# A nanobody against a Leptospira acetyltransferase, swap by swap

A phenylalanine on a target loop, just beyond a largely hydrophobic helix, lay surrounded by side chains of the starting nanobody. That target was an acetyltransferase from Leptospira. Every structure and binding effect here was computed, and none was measured.

The target sequence was: MQKEFTFYKNYREKEKLREAFFQFTPKALYGADFRLWYQLGFWENSYIPYSFFKDEIIVSNASVCEIKIILNGQEFDAVQLATVGTLPEYQHQGLSRKLIEHILEDYKSKTSFFFYLETKTY

The starting binder was: QLQLVESGGGLVQAGGSLRLSCTASGSGYNMGWFRQGPGKEREFVAVIRAKNGKQYYVDSVKGRFTISRDNAKNTLYLQMNSLKSEDTAVYYCAAIENYPPYLLTYWGKGTRVTVSS

Folding the sequences together gives this model.
Amino acid sequence: MQKEFTFYKNYREKEKLREAFFQFTPKALYGADFRLWYQLGFWENSYIPYSFFKDEIIVSNASVCEIKIILNGQEFDAVQLATVGTLPEYQHQGLSRKLIEHILEDYKSKTSFFFYLETKTY
Amino acid sequence: QLQLVESGGGLVQAGGSLRLSCTASGSGYNMGWFRQGPGKEREFVAVIRAKNGKQYYVDSVKGRFTISRDNAKNTLYLQMNSLKSEDTAVYYCAAIENYPPYLLTYWGKGTRVTVSS
């Protein structure tokens, strides 16, 4: 009975964890190429993955994109959720919900806004 | 619609130099070079970021290739020095938009570079 997951976040600089992210994203997000995205320099400090691991493999991820928005000429800190996915064999166990709850807790006093980017690909 | 036209490919001896150019019909993109060698998949070579002008290279070309741009002419360059037979490929200009979880890439038709011994 496998029920133990290890949580990591913000691990761009840790090669082994970063490699696990590159292996995860094509399995959970069809057509995604995050290795090329990293090589192109798009993984910046404002992109923060929150992931559950099992046996050195990512099984669920939700990422934060820290952004700034302008409303009526004023700048506000905001978070956009991105790269949300769970491997099929680990779905329906509340893993994505737990990751999002962790993100909300981390940012509740730091930002005024949370956004989803709705993407429909079928 | 964005159009990308490469030029500057040709035959060159190993150790030589070549400069590729790419004229774009639009601006504001991350601009890069990819290449496809015989029997190989297309691979990343270099990019210059629209946001901050930072440059990134695949390890095999670092120190030998330099990417640059002329914003007034909407032209991207790749200066290739100390060429090796392994650099033989069709070189593609690319314009890249970062739309996580995806990249949107616009491709040129390519220009052939052949490095002879």

Numbering ran sequentially along each chain, without an antibody scheme. Our phenylalanine was target F42, touched by binder N30, R49, I96, N98 and L103, and the helix carried target L36, W37 and L40. Each trial was built on, and compared with, the best design so far: the reference.

## Trial 1: R49V

If R49V was made, the binder was predicted to bind far worse. Binder R49 had rested against target F42, hydrogen-bonded to the G41 backbone and formed a salt bridge with E44. Valine's side chain could supply neither polar link, and the variant had no reliable placement.

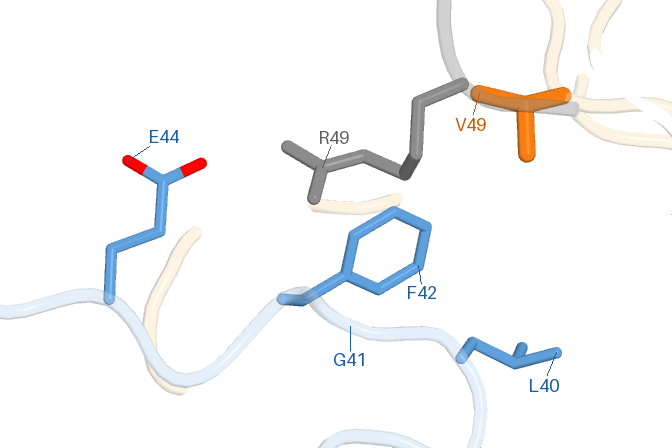
R49V beside target G41, F42 and E44, with the old side chain gray, the new one orange and target residues blue. Each close-up shows one of several predicted models, with close polar atoms joined by dashes; the text follows the consensus of the predictions, so the two can differ.

## Trial 2: R49L

What R49L did to predicted binding was reduce it sharply. Leucine offered more hydrophobic reach than valine, but still nothing polar for target G41 or E44. The pose was again uncertain.

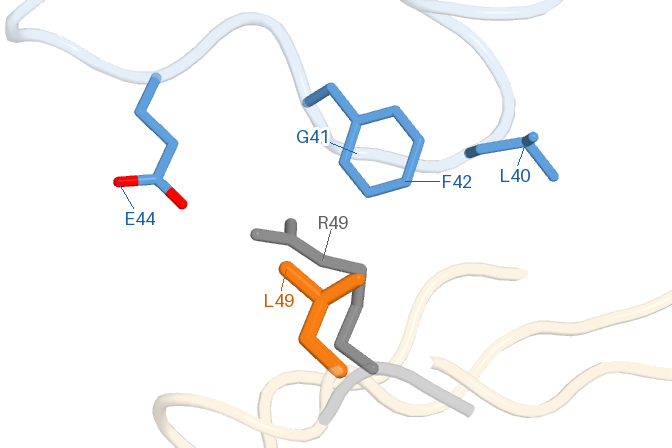
R49L beside target G41, F42 and E44.

## Trial 3: R49S

Within the binder, R49S greatly decreased modelled affinity, and no convincing complex emerged. Serine was polar, but probably too short to take over arginine's links to the target loop.

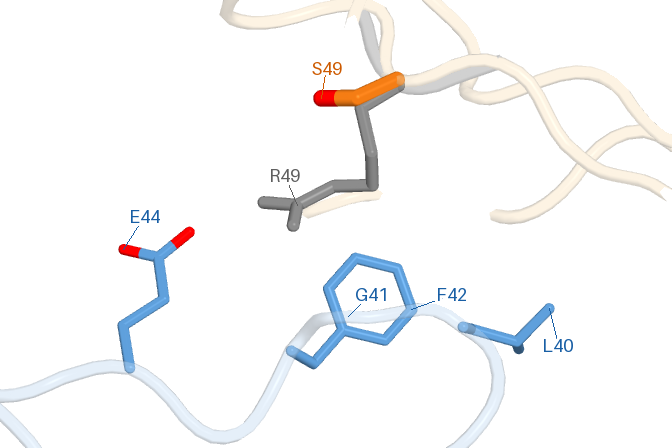
R49S, laid onto the reference pose, near target G41, F42 and E44.

## Trial 4: L103R

With L103R, the binder was expected to bind far worse. Leucine had nestled against target L36, W37 and F42. The variant found no dependable position, plausibly because burying a charge among those hydrophobic groups was costly.

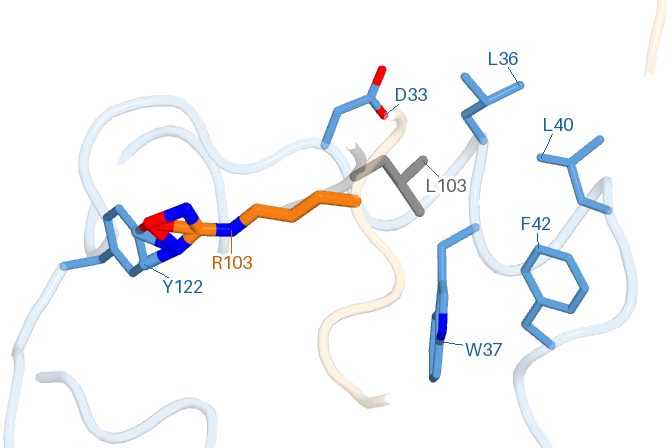
L103R among target L36, W37 and F42.

## Trial 5: Q55T+L103V

What Q55T+L103V did to computed binding was improve it, and this became the reference. Valine kept target W37 and F42 and touched L40 instead of L36, so the patch still had a hydrophobic partner. Binder position 55 made no lasting contact before or after, though neither swap was tested alone.

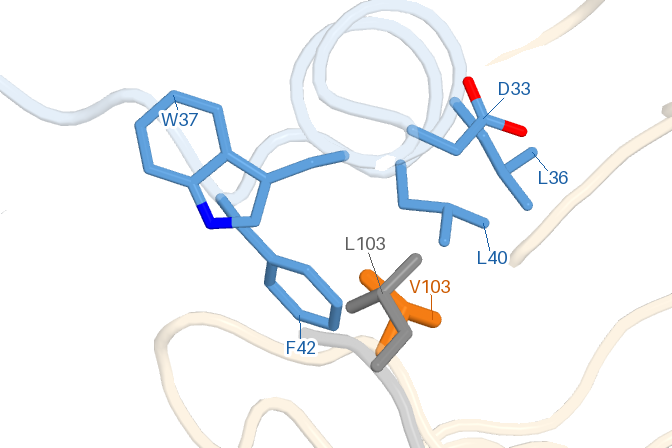
L103V among target L36, W37, L40 and F42.

## Trial 6: V103L+L104P

The V103L+L104P change cut predicted affinity steeply, leaving the pose unresolved. Binder V103 had touched target W37, L40 and F42, while L104 had no consistent partner. Since leucine had fitted at 103 earlier, the likelier culprit was proline constraining the binder's backbone.

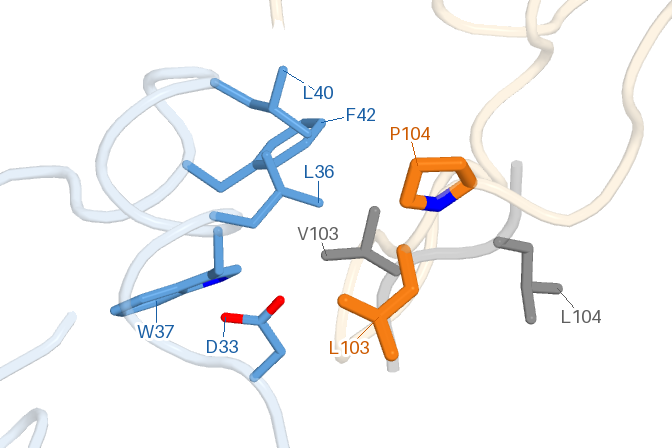
V103L+L104P near target L36, W37, L40 and F42.

## Trial 7: R49S+I96A

If R49S+I96A was introduced, the binder was modelled as binding far worse, with no trustworthy placement. Arginine's links to target G41 and E44 were removed again, and alanine shortened a side chain that had covered target L40 and F42. R49S alone had already caused a large drop, so alanine's share was unclear.

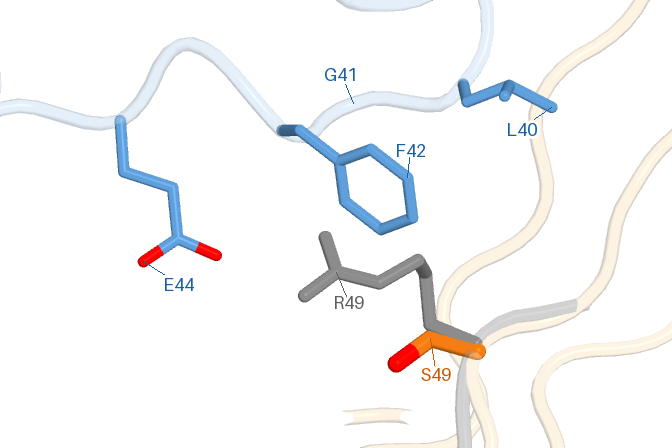
R49S, laid onto the reference pose, beside target L40, G41, F42 and E44.

## Trial 8: K51Y+Y56W

What K51Y+Y56W did to expected binding was weaken it greatly. Binder K51 had paired with target E44, and Y56 had lain against target L40 and G41. Lost charge or added bulk might have been responsible, but the complex was too uncertain to tell.

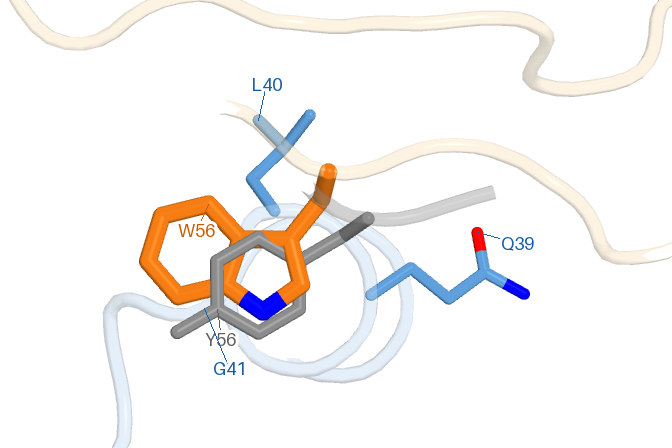
Y56W beside target Q39, L40 and G41.

## Trial 9: N98R

Within the binder, N98R strongly lowered predicted affinity. Asparagine had hydrogen-bonded to target W37 and leaned on F42. No credible pose remained, suggesting that a long, charged side chain fitted poorly here, at least in this reference.

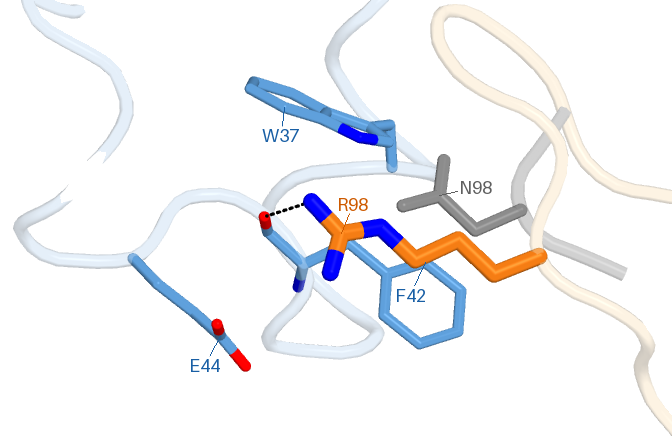
N98R near target W37, F42 and E44.

## Trial 10: P100F

Once P100F was made, the binder was predicted to bind better, and the swap was carried forward. Proline had made no persistent contact, whereas phenylalanine reached target F34 and W37 on the helix and Y47 and A82 on the strands. The ring apparently filled an unused hydrophobic recess. Nearby, binder Y102 gained contacts with target G31 and A32.

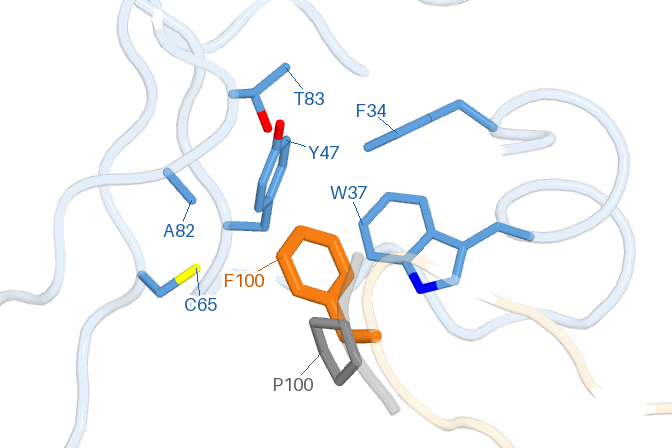
P100F among target F34, W37, Y47 and A82.

## Trial 11: N98G+Y102D

What N98G+Y102D did to modelled binding was reduce it severely, with no clear docking position. Glycine removed the side chain bonded to target W37, and aspartate put a charge where a ring had met target G31 and A32. Either could have mattered.

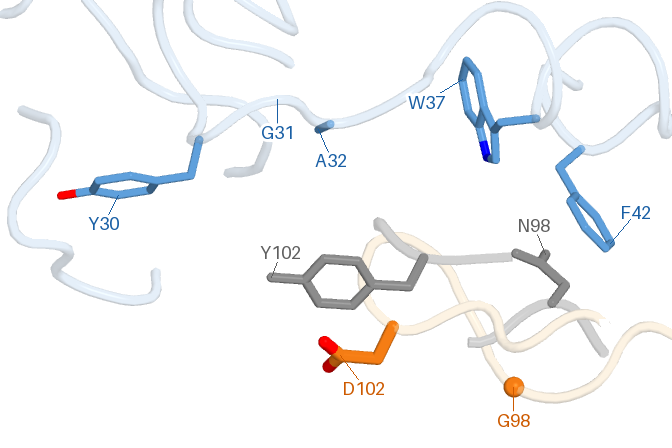
N98G+Y102D near target G31, A32, W37 and F42.

## Trial 12: N30P+Y56T

The N30P+Y56T change greatly decreased computed affinity. Binder N30 had sat against target F42, which proline only grazed. Binder Y56 had covered target L40 and G41, whereas the smaller threonine just brushed Q39 and G41. Binder F44 also lost target L36, and binder K51 its salt bridge, suggesting a general loosening.

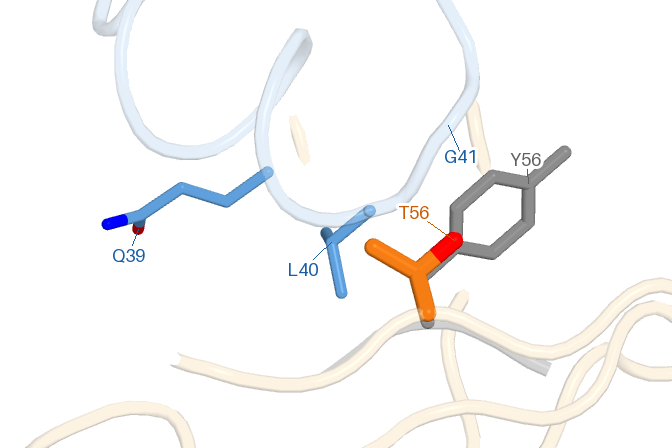
Y56T beside target Q39, L40 and G41.

## Trial 13: R49H+N98R

If R49H+N98R was made, the binder was expected to bind about equally well, so the reference stayed. Histidine hydrogen-bonded to the backbone of target L40 instead of G41 and kept contact with F42. Binder positions 49 and 51 lost their salt bridges to target E44, and binder F44 lost target L36.

Meanwhile, binder R98 traded the bond to target W37 for one to the F42 backbone, and paired with E44 itself. That swap had fared badly alone, so replacing R49 perhaps made room for another arginine.

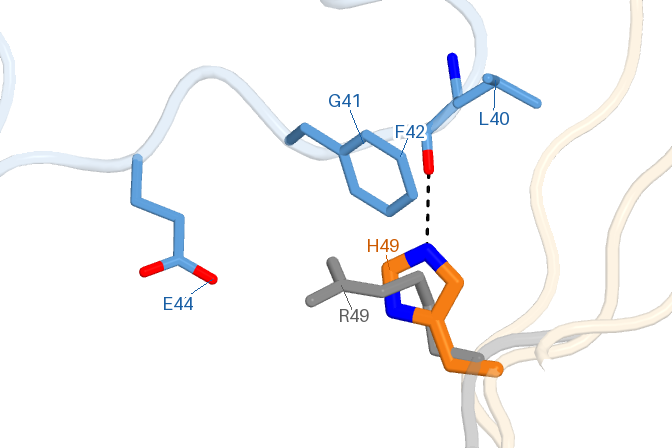
R49H beside target L40, G41, F42 and E44.

## Trial 14: N98Q

What N98Q did to predicted binding was reduce it sharply. Glutamine still touched target W37 and F42, but the hydrogen bond to W37 was gone. One extra methylene probably misplaced the amide, although the contacts hardly explained so large a drop.

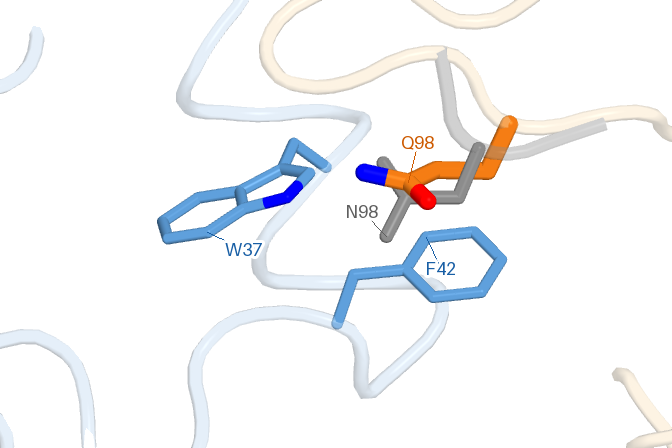
N98Q beside target W37 and F42.

## Trial 15: V47F+N98W

Within the binder, V47F+N98W lowered modelled affinity drastically, and the pose became unreliable. Binder V47 had met target L40, and N98 had met target W37 and F42. Large rings may have crowded places where small side chains already made contact.

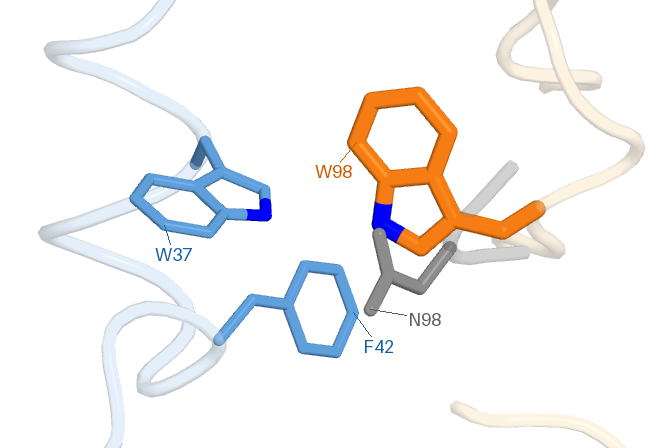
N98W, laid onto the reference pose, beside target W37 and F42.

## Trial 16: N98V+F100V

With N98V+F100V, the binder was predicted to bind far worse and could not be placed with confidence. Valine at 98 had no amide for target W37, and valine at 100 presumably fell short of target Y47 and A82. Their effects could not be separated.

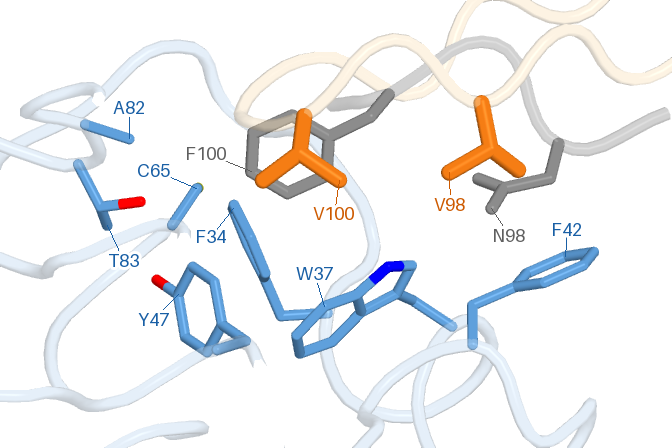
N98V+F100V among target F34, W37, F42, Y47 and A82.

## Trial 17: R49H+V103L

What R49H+V103L did to computed binding was improve it, and both swaps were kept. Histidine again bonded to the target L40 backbone and lay against G41 and F42. Leucine touched target L36, W37, L40 and F42, as valine by then did, and binder P101 gained target L29.

Yet the salt bridges to target E44 disappeared, as did the bond from binder N98 to target W37. Closer packing may have outweighed those losses, but neither swap could take the credit alone.

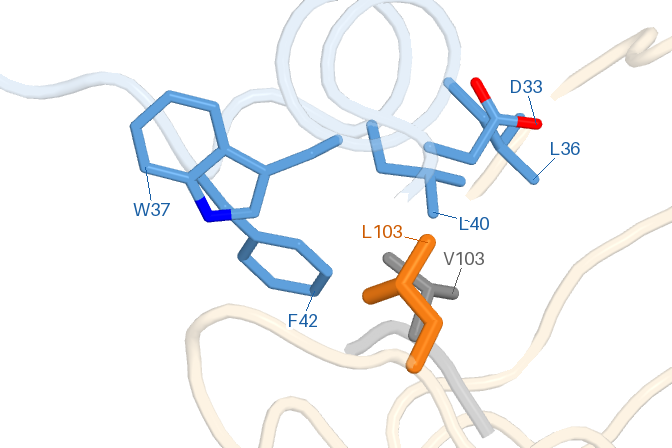
V103L among target L36, W37, L40 and F42.

## R49H+Q55T+P100F: what the target asked for

That last reference was the best design overall, with position 103 back at leucine. It was predicted to bind far better than the start, with moderate confidence in its interface.

Its sequence was: QLQLVESGGGLVQAGGSLRLSCTASGSGYNMGWFRQGPGKEREFVAVIHAKNGKTYYVDSVKGRFTISRDNAKNTLYLQMNSLKSEDTAVYYCAAIENYFPYLLTYWGKGTRVTVSS

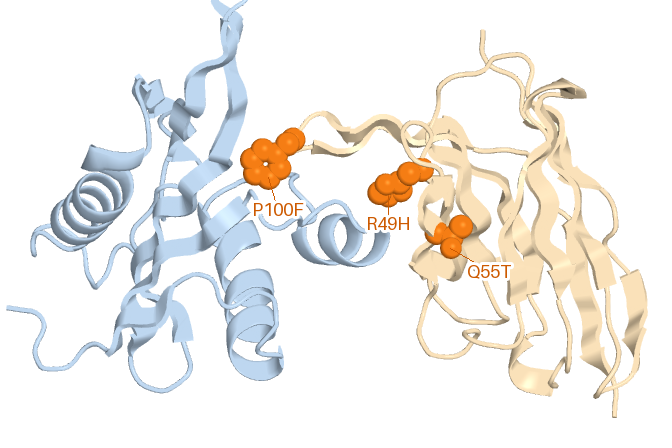
The final complex, with the target pale blue, the binder pale orange and the side chains from R49H+Q55T+P100F as orange spheres.

So what did the predictions favor? Chiefly, they favored hydrophobic cover across target L36, W37, L40 and F42, supplied by binder F34, F44, V47, Y56, I96 and an aliphatic residue at 103. An aromatic ring at binder position 100 extended that cover to target Y47 and A82, while binder Y102 lay along target G31 and A32 and bonded to the Y30 backbone.

At binder position 49, they favored a side chain able both to lie against target F42 and to hydrogen-bond to the nearby backbone, as histidine and arginine did. Salt bridges to target E44 were dispensable. Asparagine remained the safest choice at binder position 98, even without its hydrogen bond, and arginine was tolerated there only alongside H49.

The predictions disfavored aliphatic or very short residues at binder position 49 and a positive charge at 103. Less certainly, because the swaps came in pairs, they also argued against proline at 30 or 104 and against shrinking the aromatic residues at 56, 100 and 102.